The target is the S100/CaBP-9k-type calcium binding subdomain domain-containing protein from Euacanthomorphacea.

Target sequence, possibly one domain of the protein: MVSADSVPQYSELELAINMFVTEFHKAADNGATMNTTQFQTLVSKQMPAVAKTVENEEGLGQVLNQMQVESGQNISFGNFWNLINKQAVQVFSTMLKEKSVKCHCLLQ

Starting nanobody, numbered sequentially along the chain: EVQLVESGGGLVQPGGSLRLSCAASGVTSDYYAMGWFRQAPGKGREFVATHRNLGGIGRTNYADSVKGRFTISRDNAGNSVYLQMNSLRAEDTAVYYCLFARLDFLTLLPTYSYWGQGTQVTVSS

The two are predicted to dock like this:
């Protein structure tokens, strides 16, 4: 048996992909989809910016629509990836703005 | 709320060894970093070592000044981190602080952090 500390070094990208896939499988109880409650639990643990939005019915509905989840359907990994993609684009935009304005602060 | 309890400091001769411990309670995430910073008299806090827990996968980093002499490790069951300090030198004399930082799931950057009370390490003949 190999402990987590003895596993070969993964790239940061491999770790990020593994984190997304692993957390989805855990939330879905290793099923193909997760229901709304499982999604809210995952988000409350891992994505606090989104967690606040999905605390009420209106916010949850908006997020599910952004994920392209059709009414009455469970959430697939593809739906979850749409949320990840939107968050990643937002992070990219924030980091680009900081580089154009504050990038020298990070080097200090 | 995370609380940290540090131990293991003391007085040791140059070339000696010490093992620091930091036990975290109230940890609710599988994505966090724990580590050690130190502060010598009249100086700012200086990074020593970190261990990131990324959903059970560990990643360590060390300051250049301690590489090869210090080893950070974890007790996954207890949320404790240890710093094995070997070949100690006078310049290692400092208060050593444990840090806990929860990591953002998307960016892996710290979102909030907690500091321990500090434990004194004195290397003197």
């Amino acid at each position: 048996m190999v402990s987590a500390d003895s596993v070969p070094q993964y790239s940061e990208l491999e770790l990020a992909i593994n984190m997304f896939v692993t957390e989805f499988h855990k939330a879905a109880d290793n099923g193909a989809t997760m229901n709304t409650t499982q999604f809210q639990t995952l988000v409350s643990k891992q994505m606090p910016a989104v967690a606040k939005t999905v605390e009420n019915e209106e916010g949850l509905g908006q997020v599910l629509n952004q994920m392209q989840v059709e009414s009455g359907q469970n959430i697939s990994f593809g739906n979850f990836w749409n949320l990840i993609n939107k968050q990643a684009v937002q992070v990219f935009s924030t980091m680009l703005k900081e580089k154009s304005v504050k990038c020298h602060c990070l080097l200090q | 709320e995370v609380q940290l309890v540090e131990s293991g400091g003391g007085l040791v001769q140059p070339g000696g060894s010490l093992r620091l411990s930091c036990a975290a309670s109230g940890v609710t995430s599988d994505y966090y970093a724990m580590g050690w910073f130190r502060q010598a008299p009249g100086k700012g806090r200086e990074f020593v070592a970190t261990h990131r827990n990324l959903g059970g996968i560990g990643r360590t980093n060390y300051a250049d000044s301690v590489k090869g002499r210090f080893t950070i490790s974890r007790d996954n069951a207890g949320n404790s981190v240890y710093l094995q300090m070997n070949s100690l030198r006078a310049e290692d004399t400092a208060v050593y602080y444990c840090l806990f930082a929860r990591l953002d799931f998307l960016t892996l950057l710290p979102t909030y952090s907690y500091w321990g009370q500090g434990t004194q390490v004195t290397v003197s003949s």

Every structure and outcome here is a computed prediction, and none rests on a binding measurement.

The first candidate, Asp30→Thr in the binder's CDR1, is expected to hurt. Aspartate forms a salt bridge with the target's Lys26, which neutral threonine cannot do. That may matter in this setting, though the candidate yields no reliable pose to check. The starting design remains the incumbent.

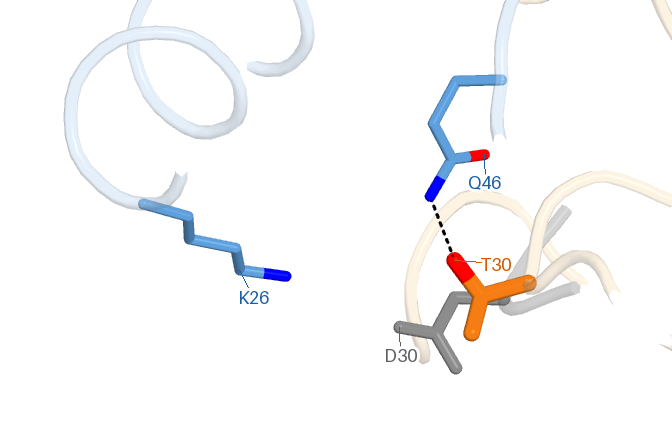
Asp30→Thr beside target Lys26 and Gln46, with the old side chain gray, the new one orange and target residues blue. Throughout, dashed lines are the polar contacts of just the one model drawn; only those that persist from model to model count as bonds in the text.

Thr107→Ser in CDR3 is also expected to hurt. Threonine rests against the target's Val91, and serine lacks its methyl group. Lost nonpolar contact is a possible cause, but the new complex is too uncertain to tell.

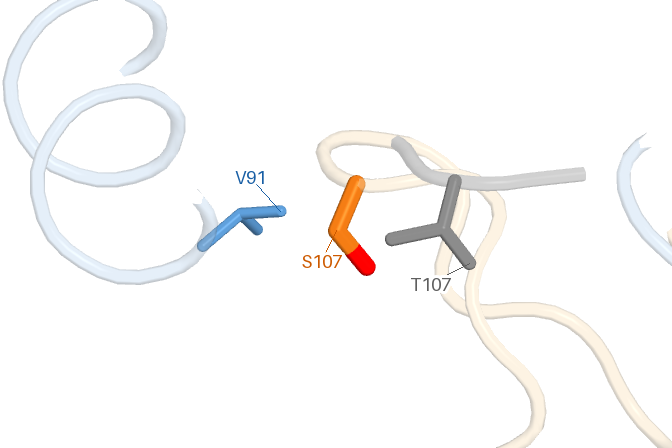
Thr107→Ser near target Val91.

Leu108→Gln in CDR3 is expected to help, and becomes the incumbent. Both side chains lie against the target's Met19, so the contacts do not explain the gain. Glutamine may simply suit a partly exposed spot, keeping the packing while offering water a polar tip.

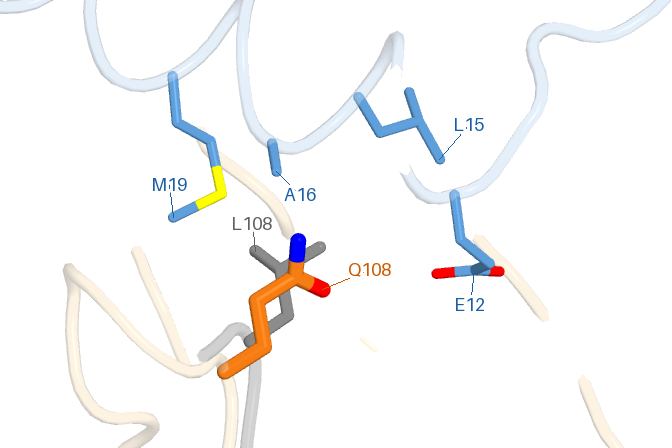
Leu108→Gln with target Glu12, Leu15, Ala16 and Met19.

With Phe105→Asn in CDR3, the prediction is that the mutation hurts badly. The ring sits among the target's Met19, Phe20, Glu23 and Gln46, and without it no convincing pose emerges. Small, polar asparagine is probably a poor cover for the greasy methionine and phenylalanine.

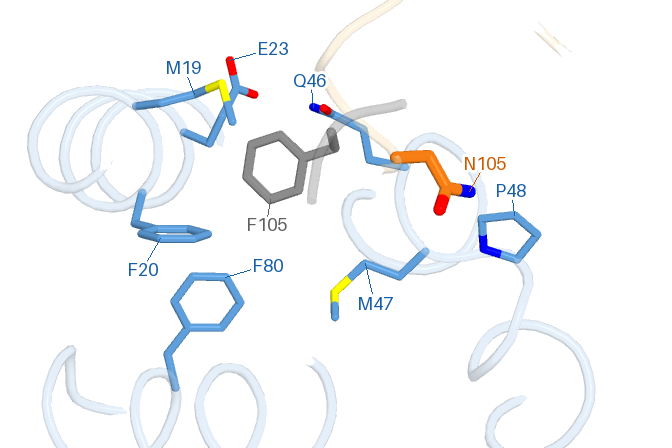
Phe105→Asn amid target Met19, Phe20, Glu23, Gln46 and nearby residues.

Thr50→Gln + Phe105→Gly + Pro110→Ile is expected to hurt severely. In the incumbent, Thr50 of CDR2 and Pro110 of CDR3 both touch the target's Leu106, and the candidate cannot be placed with confidence. Removing the side chain at 105 is a natural suspect, but simultaneous mutations cannot be blamed individually.

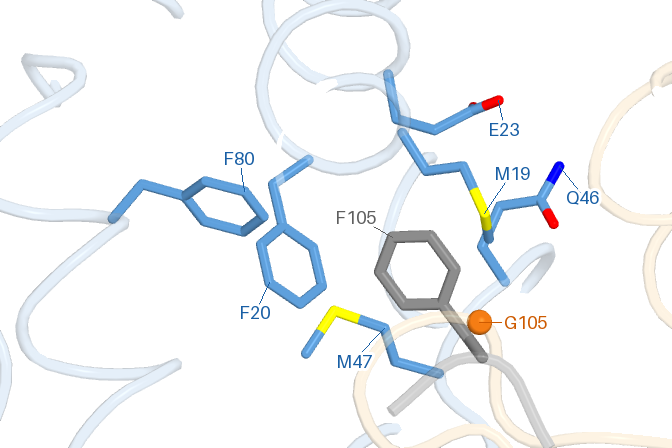
Phe105→Gly with target Met19, Phe20, Glu23, Gln46, Met47 and Phe80.

Ile57→Arg in CDR2 is likewise expected to hurt a great deal. Isoleucine makes a hydrophobic contact with the target's Leu15, while the arginine version has no dependable pose. A long, charged side chain presumably fits this nonpolar patch poorly, even with the target's acidic Glu12 nearby.

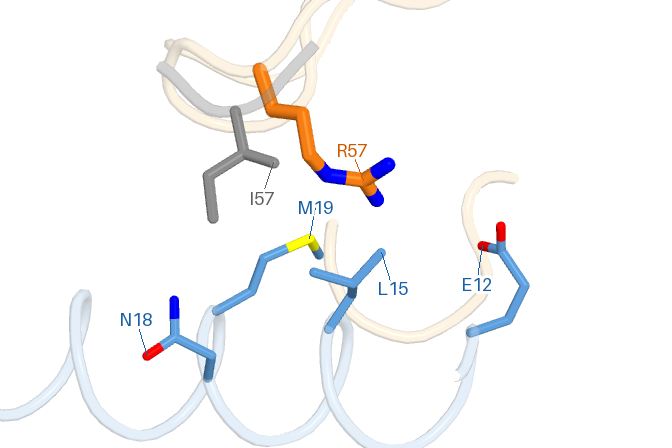
Ile57→Arg near target Glu12, Leu15, Asn18 and Met19.

Leu109→Ser in CDR3 is expected to hurt greatly and leaves the pose unresolved. Leu109 has no consistent contact with the target, so the interface offers no explanation. It may support the shape of its own loop, a reminder that residues without contacts are not always free to change.

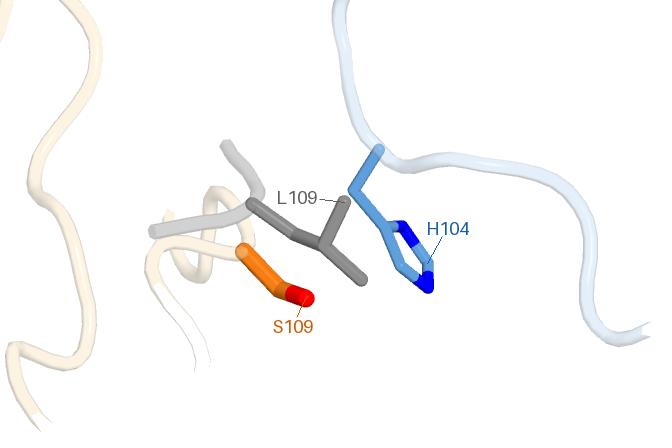
Leu109→Ser near target His104.

The next candidate, Leu106→Pro in CDR3, is expected to hurt. Leucine packs against the target's Phe20 and Gln87, whereas proline meets Met47 in a shifted pose. The binder's Ser29 gains hydrogen bonds to target Lys45 and Gln46, its Asp30 trades Lys26 for Lys45, and its Gln108 leaves Met19. Proline's short ring and constrained backbone probably cannot reproduce leucine's fit.

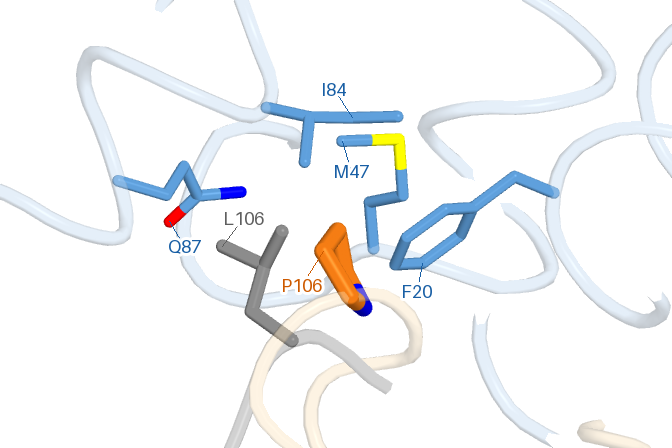
Leu106→Pro with target Phe20, Met47, Ile84 and Gln87.

Tyr31→Asn in CDR1 is expected to hurt as well. Asparagine preserves the hydrogen bond to the target's Glu23 and the contact with Met19, but loses the ring's packing against Glu23 and Gln46. The pose moves, and gains elsewhere, including a salt bridge from binder Arg59 to target Glu12, do not compensate. Tyrosine's broad surface seems to count alongside its hydrogen bond.

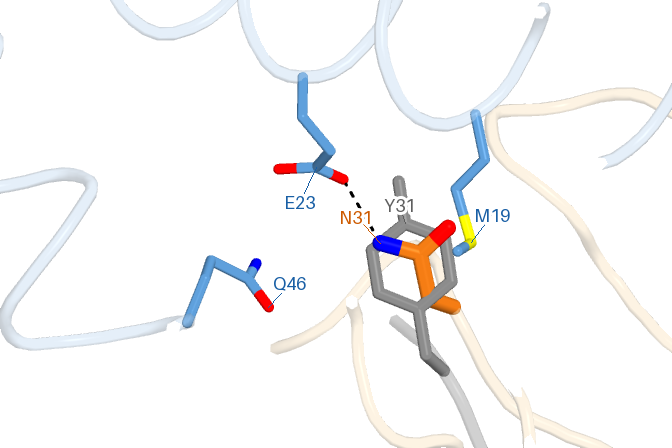
Tyr31→Asn against target Met19, Glu23 and Gln46.

Leu103→His in CDR3 is another mutation expected to hurt. Leucine only grazes the target's Leu107, and histidine only grazes Met19 and Gln46, so the cost may lie in the accompanying change of pose. The binder's Asp104 and Phe105 gain contacts around target Gln46, Pro48 and Ala49, but its Asp30 loses Lys26, Leu54 loses Leu15 and Gln108 loses Met19.

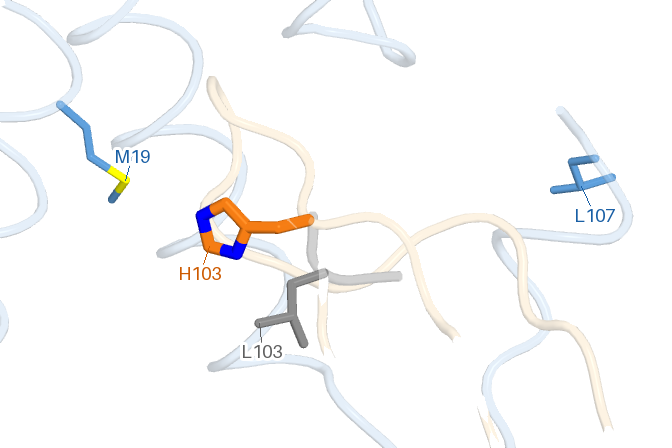
Leu103→His with target Met19 and Leu107.

Leu54→Ile + Phe105→Lys + Thr107→Tyr is expected to hurt heavily. Leu54 in CDR2 covers the target's Leu15 and Met19, Phe105 lies on Met19 and Phe20, and Thr107 meets Val91. No trustworthy pose remains. Burying lysine's charge could be costly, although the altered shapes at 54 and 107 may also contribute.

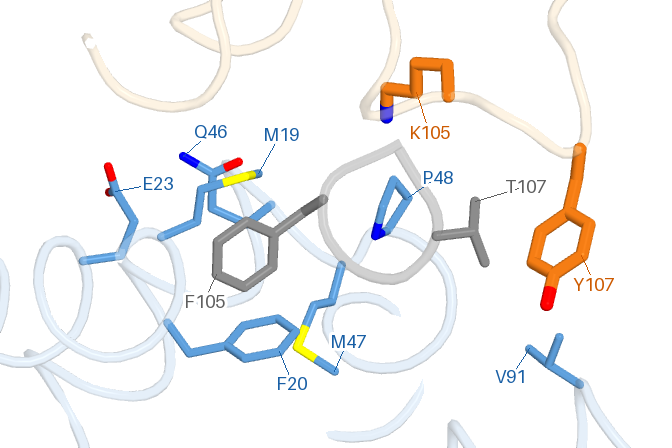
Phe105→Lys and Thr107→Tyr laid onto the earlier design's pose, with target residues including Met19, Phe20, Gln46 and Val91.

For Arg52→Met in CDR2, the expectation is that it hurts substantially. Arginine pairs with the target's Glu12 and leans on its Leu107. Methionine offers a long, flexible chain without the charge, and the pose becomes uncertain, which suggests that the salt bridge helps locate the binder.

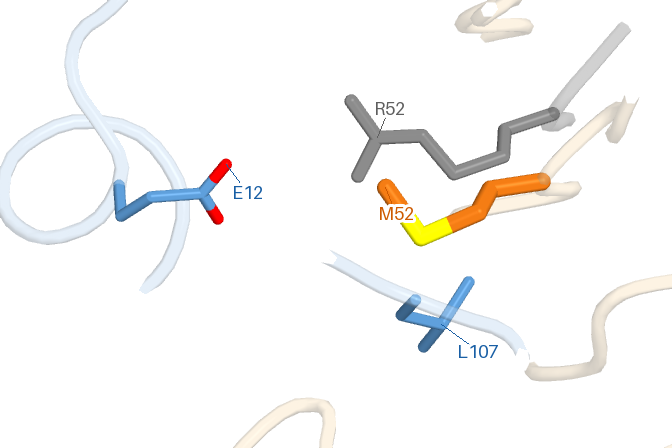
Arg52→Met beside target Glu12 and Leu107.

Phe105→Ile is expected to help, and joins Gln108 in the incumbent. In a shifted pose, isoleucine gives up the target's Met19 and Phe20, keeps Glu23 and Gln46, and adds Met47 and a backbone-to-backbone hydrogen bond with Gln46. The binder's Asp104 also reaches Met47, Ile57 reaches Tyr10 and Ser29 bonds to Gln46, while Thr107 leaves Val91. Set against the asparagine result, this suggests that the site needs hydrophobic character but no ring, and that a compact side chain lets the backbones approach.

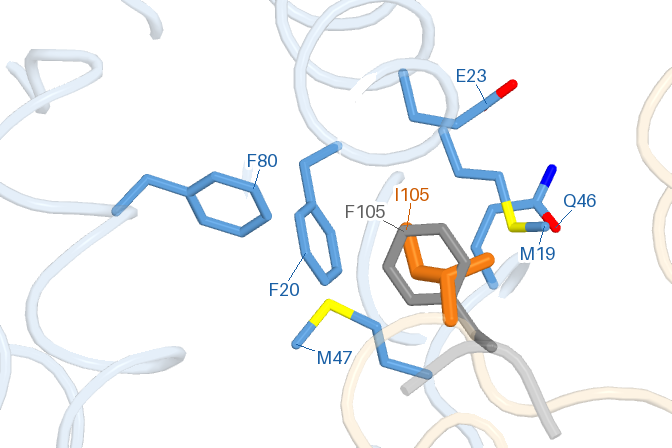
Phe105→Ile among target Met19, Phe20, Glu23, Gln46, Met47 and Phe80.

Arg52→Tyr is expected to hurt. The salt bridge to the target's Glu12 disappears, and packing moves from target Leu106 to Leu107. The binder's Arg59 takes over Glu12 but loses Leu15. As with methionine, a neutral side chain appears unable to replace this arginine.

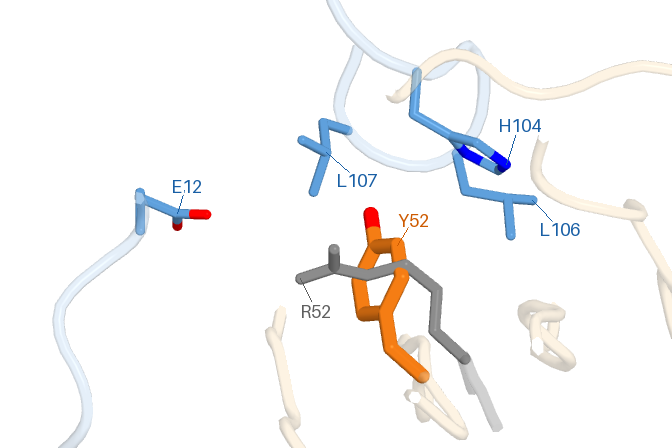
Arg52→Tyr with target Glu12, His104, Leu106 and Leu107.

Tyr112→Met in CDR3 is expected to make little difference, so the incumbent stays. Tyrosine just brushes the target's Pro48, and methionine finds no lasting contact, consistent with a peripheral position. The binder also loses its links from Ser29 to Gln46, Asp30 to Lys26 and Ile57 to Tyr10, at no evident net cost.

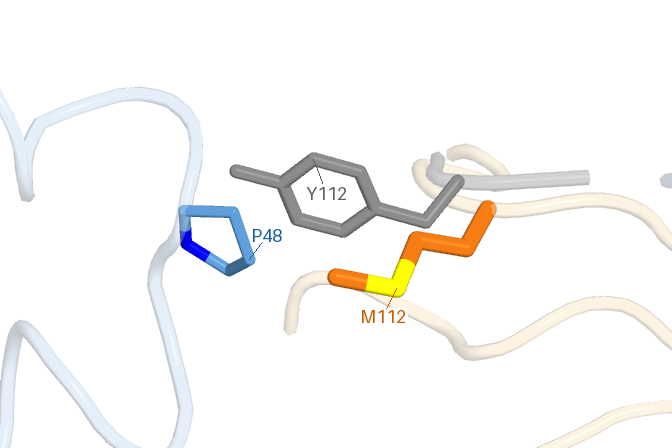
Tyr112→Met near target Pro48.

Leu106→Phe is expected to hurt. Leucine now nestles among the target's Met47, Leu83, Ile84 and Gln87, and phenylalanine keeps all of these while adding Val50. The contacts alone do not account for the loss. Since proline also fared worse, leucine's particular shape may matter more than extra bulk.

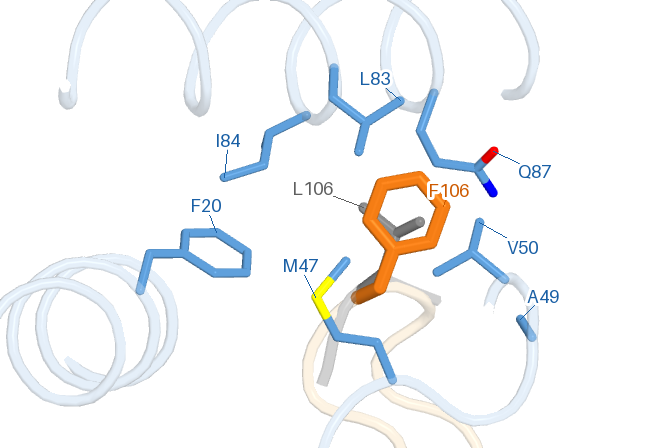
Leu106→Phe among target Met47, Val50, Leu83, Ile84, Gln87 and neighbors.

Asp30→Thr, tried on the current incumbent, is expected to help and is kept. The salt bridge gives way to light contact with the target's Glu23, Lys26 and Gln46. The binder's Ser29 loses its bond to Gln46, but Ile105 now packs against Met19 and Phe20. The same mutation hurt in the starting design, so the intervening changes at 105 and 108 may have made better hydrophobic seating worth more than the charge pair.

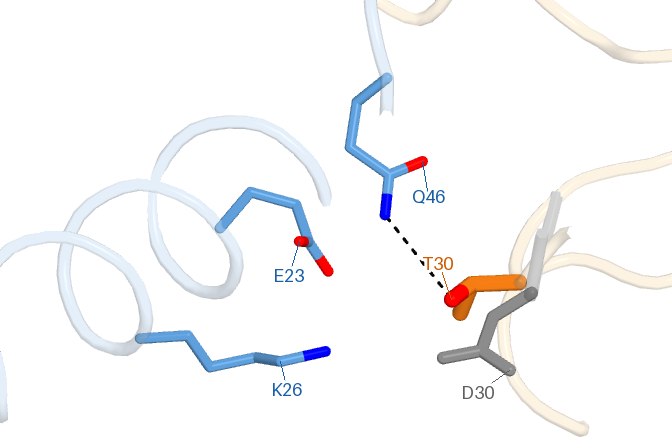
Asp30→Thr with target Glu23, Lys26 and Gln46.

Ser29→Gln + Pro110→Leu + Thr111→Val is expected to help, and all three mutations enter the incumbent. Position 29 in CDR1 has no stable target contact before or after. In CDR3, Leu110 drops proline's contact with the target's Leu106, and Val111 stays on Pro48, while Leu54 in CDR2 loses Leu15. Valine may suit the nonpolar proline ring better than threonine does, but the contacts show no clear gain and no single mutation can be credited.

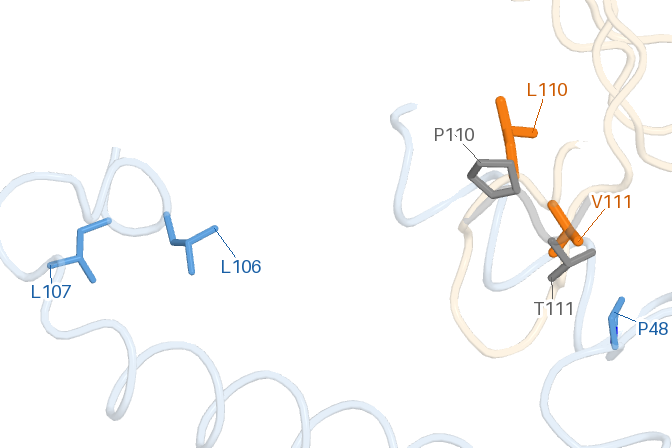
Pro110→Leu and Thr111→Val with target Pro48, Leu106 and Leu107.

The best design overall carries Ser29→Gln + Asp30→Thr + Phe105→Ile + Leu108→Gln + Pro110→Leu + Thr111→Val. It is predicted to be far better than the start, with a confidently modelled interface.

Final sequence: EVQLVESGGGLVQPGGSLRLSCAASGVTQTYYAMGWFRQAPGKGREFVATHRNLGGIGRTNYADSVKGRFTISRDNAGNSVYLQMNSLRAEDTAVYYCLFARLDILTQLLVYSYWGQGTQVTVSS

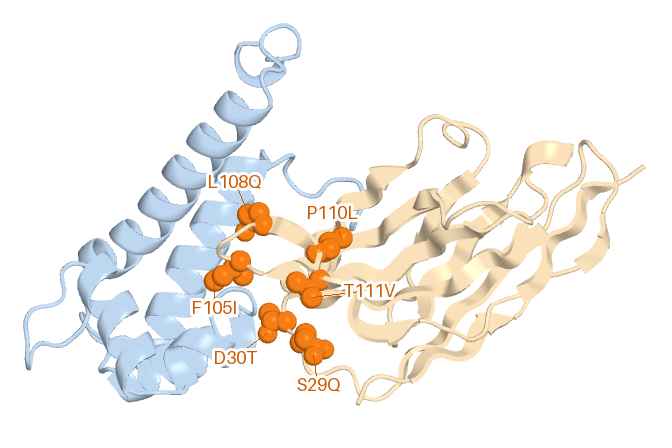
The whole final complex, with the target pale blue, the binder pale orange and side chains that differ from the start as orange spheres.

Against this target, the predictions favor a closely fitted hydrophobic core in CDR3. Isoleucine at binder position 105 covers the target's Met19, Phe20 and Met47 and hydrogen-bonds through its backbone to Gln46. Leucine at 106 fits against target Met47, Leu83, Ile84 and Gln87. Beside them, binder Arg102 bonds to the backbone of Ser44 and Lys45, Asp104 bonds to that of Ala49, and Val111 rests on Pro48. Position 108, finally against target Ala16, does better with polar glutamine than with leucine.

The other loops supply the flanks. The models prefer tyrosine at binder position 31 for packing and hydrogen bonding to target Glu23, positively charged arginine at 52 opposite Glu12, and a nonpolar residue at 57 against Tyr10 and Leu15.

They disfavor a small polar residue at binder position 105, proline or an aromatic ring at 106, and arginine at 57. Also best avoided are neutralizing Arg52, putting histidine at 103, and shrinking Tyr31, Thr107 or Leu109. The salt bridge to target Lys26 appears dispensable once CDR3 has been remodelled, so a mutation rejected in one setting can deserve another try when the pose has changed.